A binder at this site on cyanobacterial NifX had to cover an awkward mixture of surfaces: glycines and prolines with little polar side-chain chemistry to offer, nonpolar side chains on helices and strands, and several lysines and an arginine. The problem was to bury the greasy parts without stranding polar groups away from water. All structures and binding outcomes here were computed predictions, and none came from an assay.

Target sequence: MKVAFATTDFIHIDGHFGSAKQMALYEINDTGYQALEPMTFGGNLEQDASKQDKLEKLHAKVEALLDCTIVYVLEIGGPAAGRLINKKVTPMKSTSEEQTIAEVLDKLVQTLKGNPPPWLRKALQKSSESDLEAALEEV

Starting minibinder, 74 residues: NSPEEREERLLARALMSKLDDFAERIEDSPRLRRLHREYREAVRKNEVTPNRVVEFFFEVMRYIWKKQDRLFNQ

The binder started out touching NifX through helices 1 and 3. Each candidate was made from the running best and compared with it.

## Candidate 1: R13M, S17A, M61R and I64T

With R13M, S17A, M61R and I64T together, predicted affinity fell below that of the start, which remained the running best. The complex could not be modelled reliably, leaving only the old contacts to interpret. In helix 1, Arg13 and Ser17 had made no consistent contact. In helix 3, Met61 had rested against target Met92 and Trp119, and Ile64 had grazed Trp119. Polar replacements beside that nonpolar patch were a plausible cause, but no change was isolated.

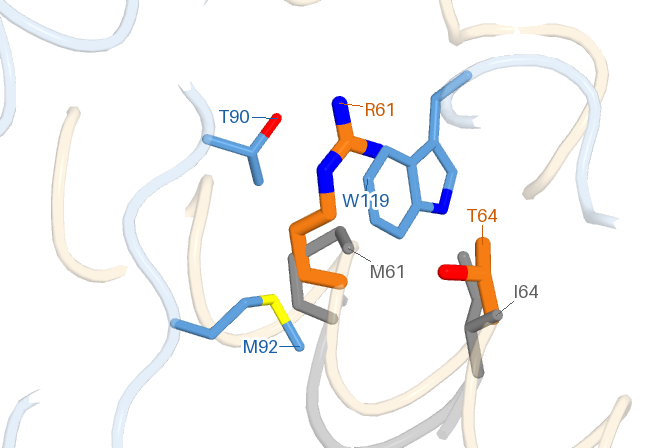
M61R and I64T near target Thr90, Met92 and Trp119, with old side chains gray, new ones orange and target residues blue. In every panel, a dashed line is a polar contact in that particular model; only those that persist from model to model count as bonds in the text.

## Candidate 2: K18Y

Given K18Y, the binder was expected to bind better, and this became the running best. Lys18 in helix 1 had touched target Ile85. Tyrosine kept that contact, reached target Lys122 and hydrogen-bonded to Thr90 on a target strand, suggesting that both ring and hydroxyl found a use. Other contacts shifted too, with binder Leu15 trading target Ile85 for Ala81.

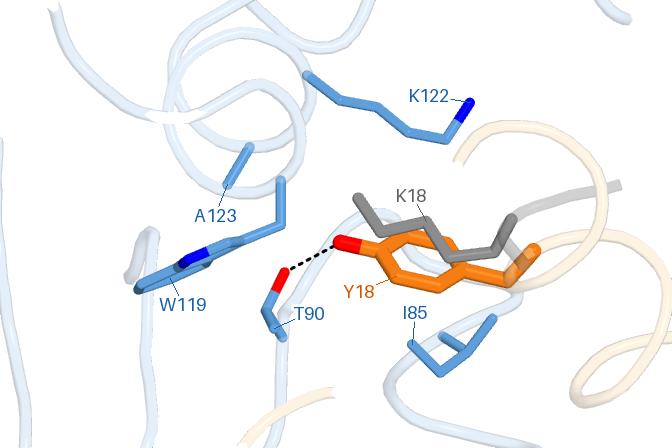
K18Y with target Ile85, Thr90 and Lys122.

## Candidate 3: F57Y

Following F57Y, the target was predicted to be bound about as well as before, so the running best stood. Both rings at this helix 3 position lay against target Ile85 and Pro91. Tyrosine added a hydrogen bond to the Pro91 backbone, which may only have repaid the cost of taking its hydroxyl out of water.

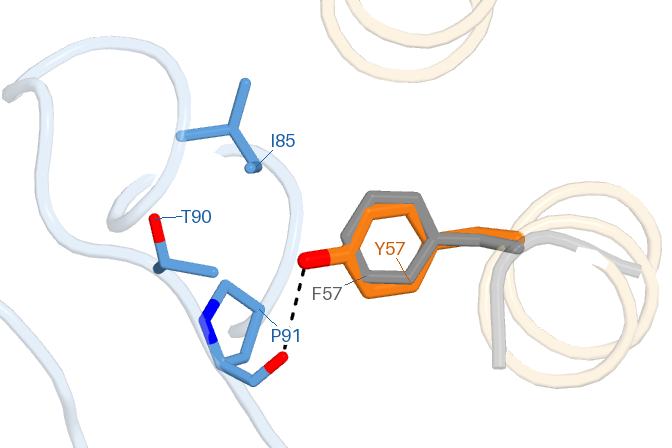
F57Y beside target Ile85, Thr90 and Pro91.

## Candidate 4: Y18K, R25D, P50L and F57Y

The variant combining Y18K, R25D, P50L and F57Y was modelled to bind more tightly, and all four changes were carried forward. In helix 1, Arg25 had touched target Pro118. Asp25 also reached target Trp119 and hydrogen-bonded to its backbone. A short carboxylate generally suits the beginning of a helix, as here, where backbone NH groups lack their usual partners.

Binder Leu50 covered target Gly78 and Pro79 as proline had, Tyr57 added its bond to the target Pro91 backbone, and the return to Lys18 gave up that position's contacts with target Thr90 and Lys122. Asp25 offered an attractive explanation, but the gain belonged to the combination.

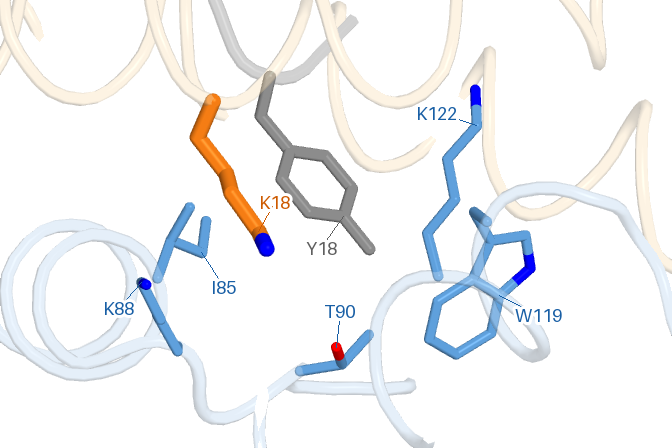
Y18K with target Ile85, Thr90 and Lys122.

## Candidate 5: Q68W

Q68W left predicted affinity about level with the running best and was not kept. Gln68, late in helix 3, already touched target Thr111 and Pro117, and tryptophan extended this to Trp119. The contacts did not explain why the extra coverage brought no benefit.

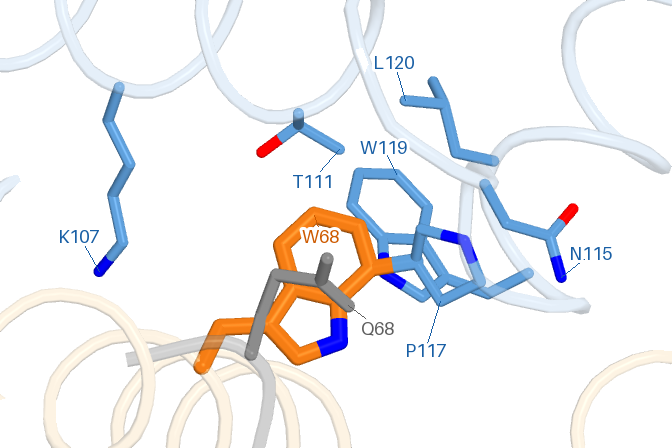
Q68W near target Thr111, Pro117 and Trp119.

## Candidate 6: L11N

With L11N, the binder was expected to bind worse, so leucine stayed. Leu11 in helix 1 had leaned against target Arg83, whereas asparagine only brushed target Asn86. Arginine has a nonpolar stretch below its charged tip, and leucine probably suited this face of the target helix better than a small amide did.

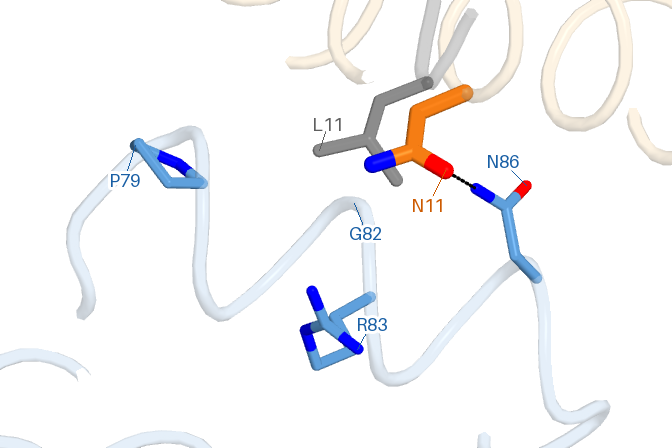
L11N facing target Gly82, Arg83 and Asn86.

## Candidate 7: Y57H

After Y57H, the target was predicted to be held about as well as by the running best, which kept its tyrosine. Histidine preserved the contacts with target Ile85 and Pro91, including the backbone hydrogen bond, although binder Met61 lost touch with target Met92. A smaller, more polar ring apparently sufficed.

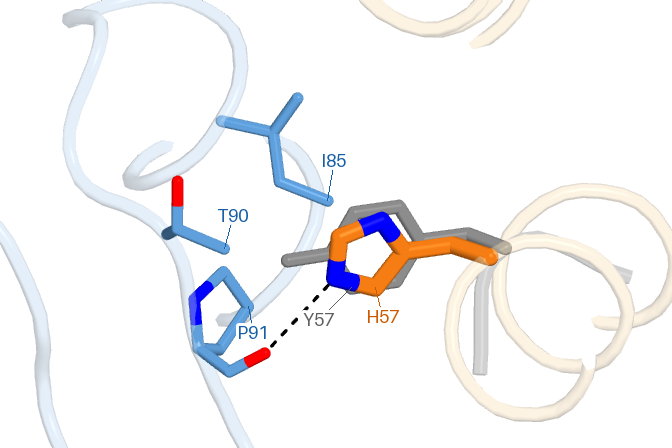
Y57H beside target Ile85, Thr90 and Pro91.

## Candidate 8: Y57V

The Y57V variant was computed to bind less tightly and was set aside. Valine only grazed target Ile85 and lost Pro91 entirely. Since phenylalanine had managed without the hydrogen bond, the likelier problem was that a short, branched side chain could not fill the space.

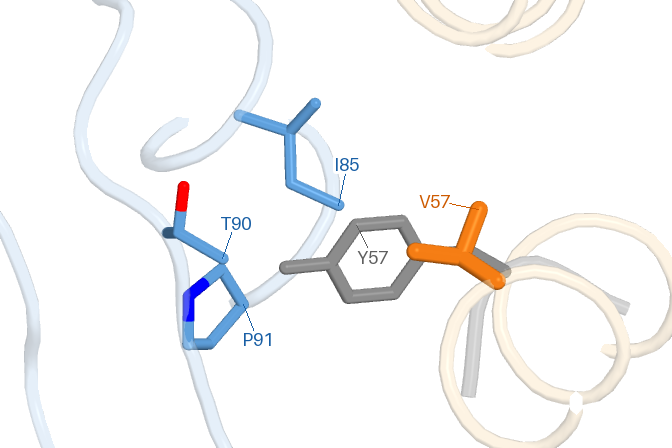
Y57V with target Ile85, Thr90 and Pro91.

## Candidate 9: W65E

For W65E, predicted affinity improved over the running best, and the change was kept. Trp65 in helix 3 had touched target Met92, Leu108 and Trp119, while glutamate retained only Met92 and formed no salt bridge. The contacts therefore did not explain the gain. The indole may have been too bulky to sit comfortably there.

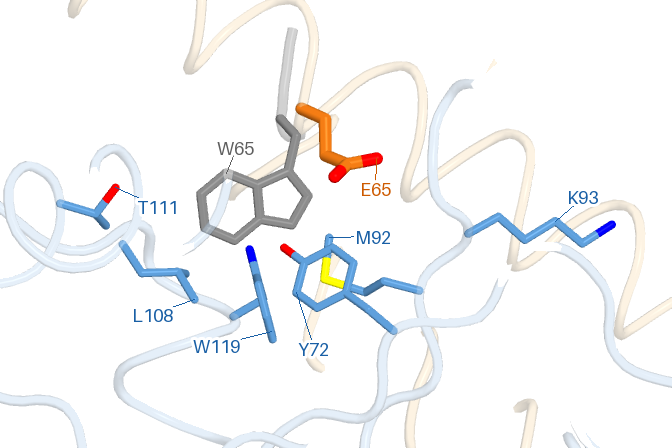
W65E near target Met92, Leu108 and Trp119.

## Candidate 10: F72L

Given F72L, the binder was expected to bind better, making this the running best. Near the end of helix 3, Phe72 had lain against target Gln110 and Thr111, and leucine instead met Lys107 and Gln110. Binder Gln68 gained a hydrogen bond to target Thr111, so the smaller side chain may have let the helix end settle. Farther away, binder Glu4 gained a salt bridge to target Lys51.

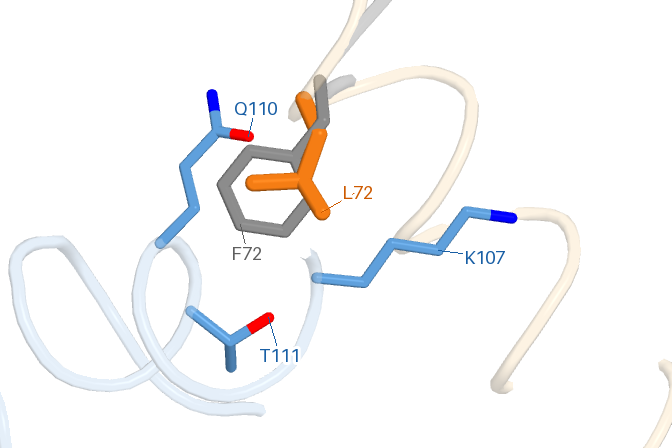
F72L against target Lys107, Gln110 and Thr111.

## Candidate 11: N51Y, Y57I, F58V and I64D

Following N51Y, Y57I, F58V and I64D, all in helix 3, the target was predicted to be bound far worse, and none was kept. Binder Phe58 had nestled among target Ile76, Ala81, Pro91, Met92 and Lys93, but valine made no lasting contact. Binder Ile57 kept target Ile85 and lost Pro91.

Binder Asp64 hydrogen-bonded to target Trp119 but put a charge where isoleucine had made nonpolar contact, while Tyr51 covered target Gly78 and Pro79 more fully than asparagine had. Losing the neighbouring rings probably hurt, though the damage could not be divided among the changes.

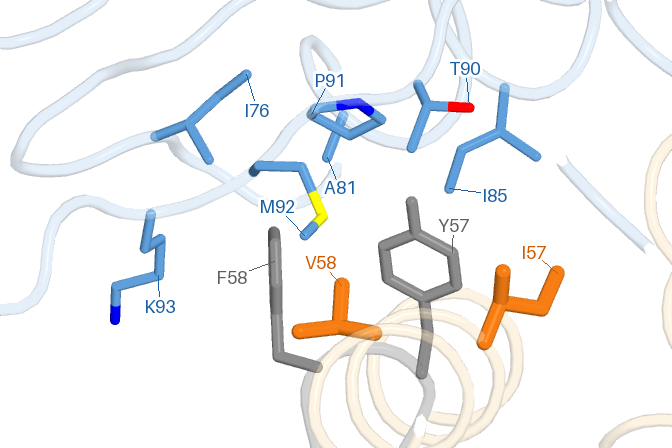
F58V and Y57I among target Ile76, Ala81, Ile85, Pro91, Met92 and Lys93.

## Candidate 12: Y57F

The Y57F variant was modelled to bind about as tightly as the running best, so Tyr57 remained. Phenylalanine still covered target Ile85 and Pro91 without the backbone hydrogen bond. As in candidate 3, the hydroxyl seemed optional. The bridge from binder Glu4 to target Lys51 also disappeared at no evident cost.

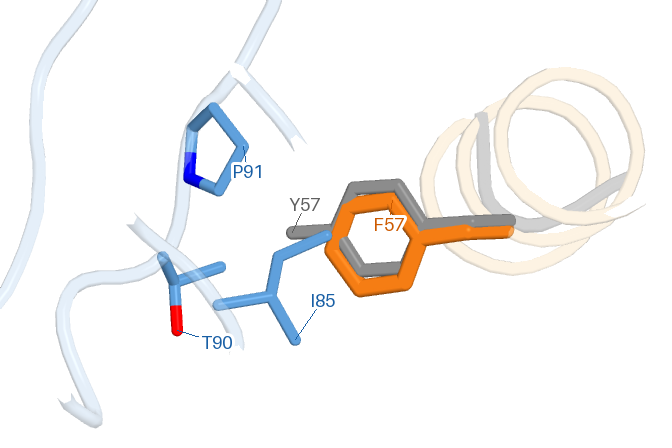
Y57F beside target Ile85, Thr90 and Pro91.

## Candidate 13: E55Q

When E55Q was made, predicted binding stayed put, as did the running best. Neither glutamate nor glutamine at this helix 3 position engaged the target consistently, which fitted the indifference to charge.

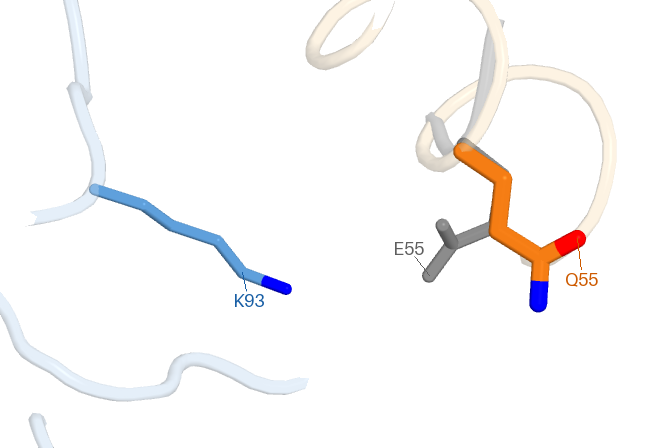
E55Q with target Lys93.

## Candidate 14: D25W

D25W diminished predicted affinity and was not carried forward. Tryptophan lay against target Pro117 and Pro118 but gave up aspartate's contact and backbone hydrogen bond with Trp119. Nearby, target Lys122 lost its salt bridge to binder Glu24 and traded a backbone hydrogen bond with binder Asp21 for a salt bridge. This supported the inference that a compact hydrogen-bond acceptor suited position 25 better than bulk.

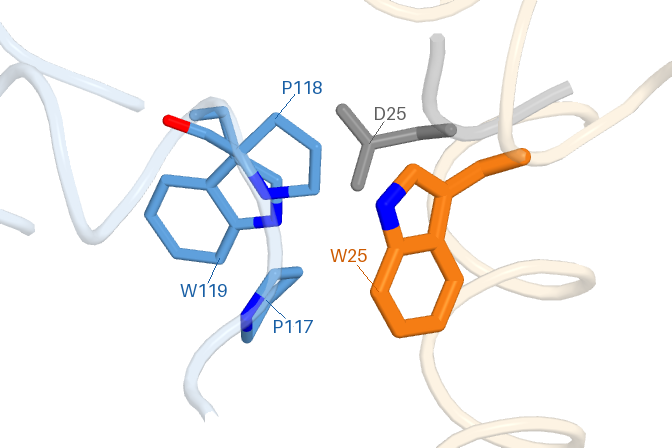
D25W at target Pro117, Pro118 and Trp119.

## Candidate 15: E65Q

With E65Q, the binder was expected to bind much as before, and Glu65 stayed. Glutamine touched target Met92 just as glutamate had. The earlier advantage over tryptophan therefore probably reflected size or polarity more than negative charge.

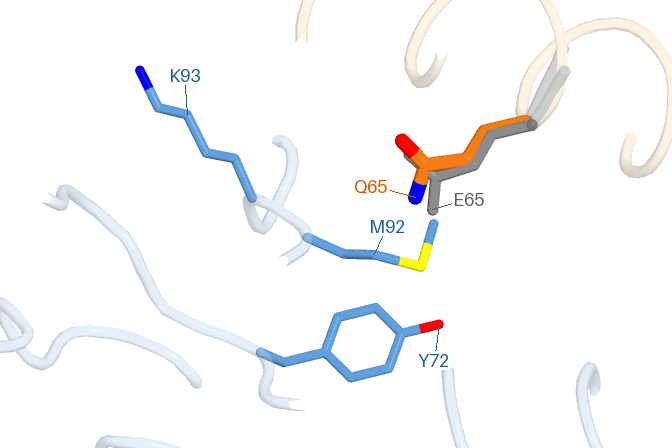
E65Q near target Tyr72, Met92 and Lys93.

## Candidate 16: Y57M

After Y57M, the target was predicted to be bound about equally well, leaving the running best in place. Methionine lost target Pro91 but stayed against Ile85, which valine had only grazed. A ring was apparently unnecessary if the side chain had enough reach.

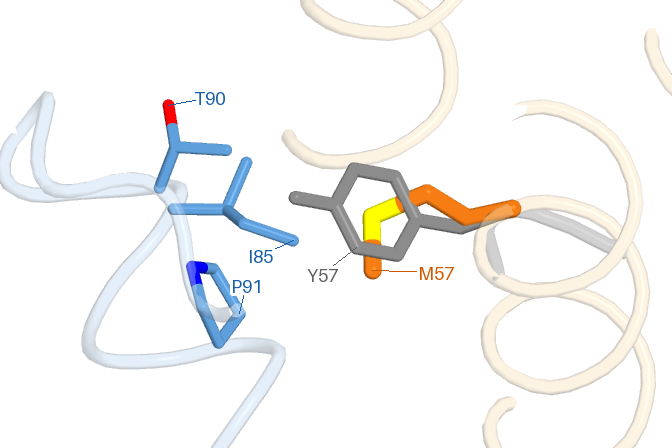
Y57M with target Ile85, Thr90 and Pro91.

## Candidate 17: D69E

The D69E variant was computed to bind about as tightly as the running best and was not adopted. Either acid at this helix 3 position formed a salt bridge with target Lys107. The longer glutamate also lay against that lysine, with no apparent benefit.

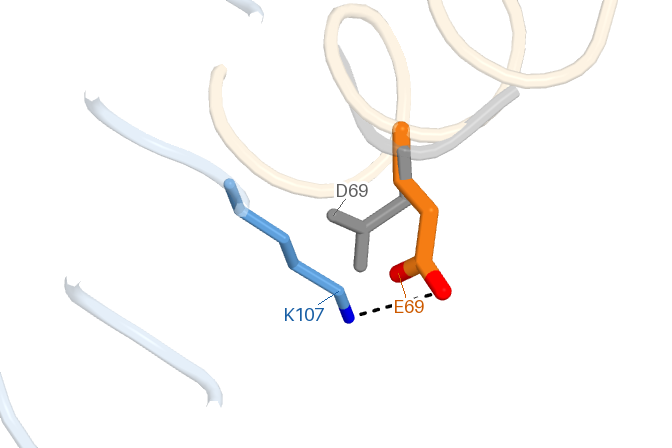
D69E facing target Lys107.

## Candidate 18: L15V

When L15V was made, predicted binding went up, and the change was kept. Both leucine and valine at this helix 1 position touched target Ile85, so the contact differences lay elsewhere. Binder Lys18 now met and hydrogen-bonded to target Thr90, and binder Asp21 rested against target Lys122, although binder Val54 lost target Ala81. The shorter side chain may have allowed helix 1 to seat more favorably.

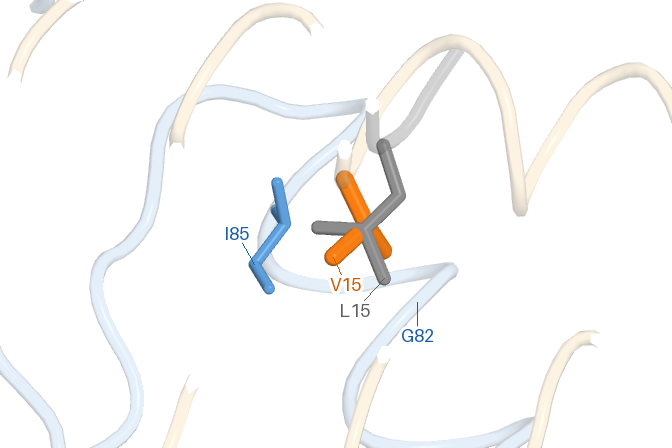
L15V beside target Gly82 and Ile85.

## The overall best and what the predictions favored

Candidate 18 was the overall best, with a confidently modelled interface and far better predicted binding than the start. It carried L15V, R25D, P50L, F57Y, W65E and F72L.

Final sequence: NSPEEREERLLARAVMSKLDDFAEDIEDSPRLRRLHREYREAVRKNEVTLNRVVEFYFEVMRYIEKKQDRLLNQ

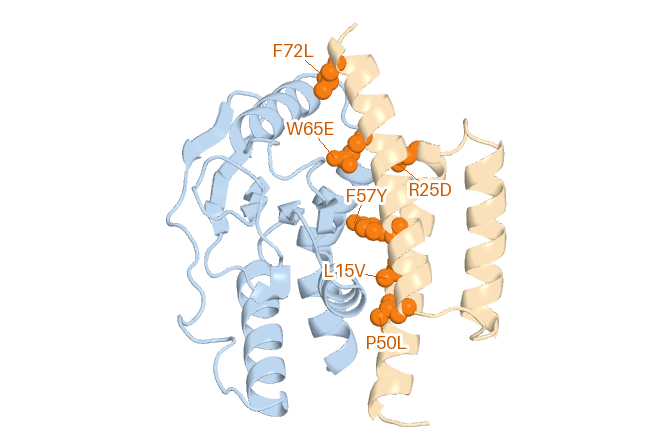
The whole final complex, with the target pale blue, the binder pale orange and side chains that differ from the start as orange spheres.

The predictions favored a largely nonpolar middle on binder helix 3, with Phe58 against target Ile76, Ala81 and the Pro91 to Lys93 strand, and Met61 and Ile64 against target Trp119. Combinations that shrank Phe58 or made the other two polar fared worse, although none of these positions was changed alone. Binder position 57 needed to reach target Ile85 properly: tyrosine, phenylalanine, histidine and methionine all served, while valine fell short. Farther along, the preferences were glutamate or glutamine over tryptophan at 65, leucine over phenylalanine at 72, and either acid at 69 opposite target Lys107.

On binder helix 1, the predictions favored leucine over asparagine at 11, valine over leucine at 15, and aspartate at 25 to meet the target Trp119 backbone. A hydrogen bond from binder position 18 to target Thr90 accompanied gains with both tyrosine and lysine. Besides stripping the nonpolar middle, the thing to avoid was bulk for its own sake, since tryptophan brought no predicted benefit at binder position 68 and did worse than smaller polar residues at 25 and 65.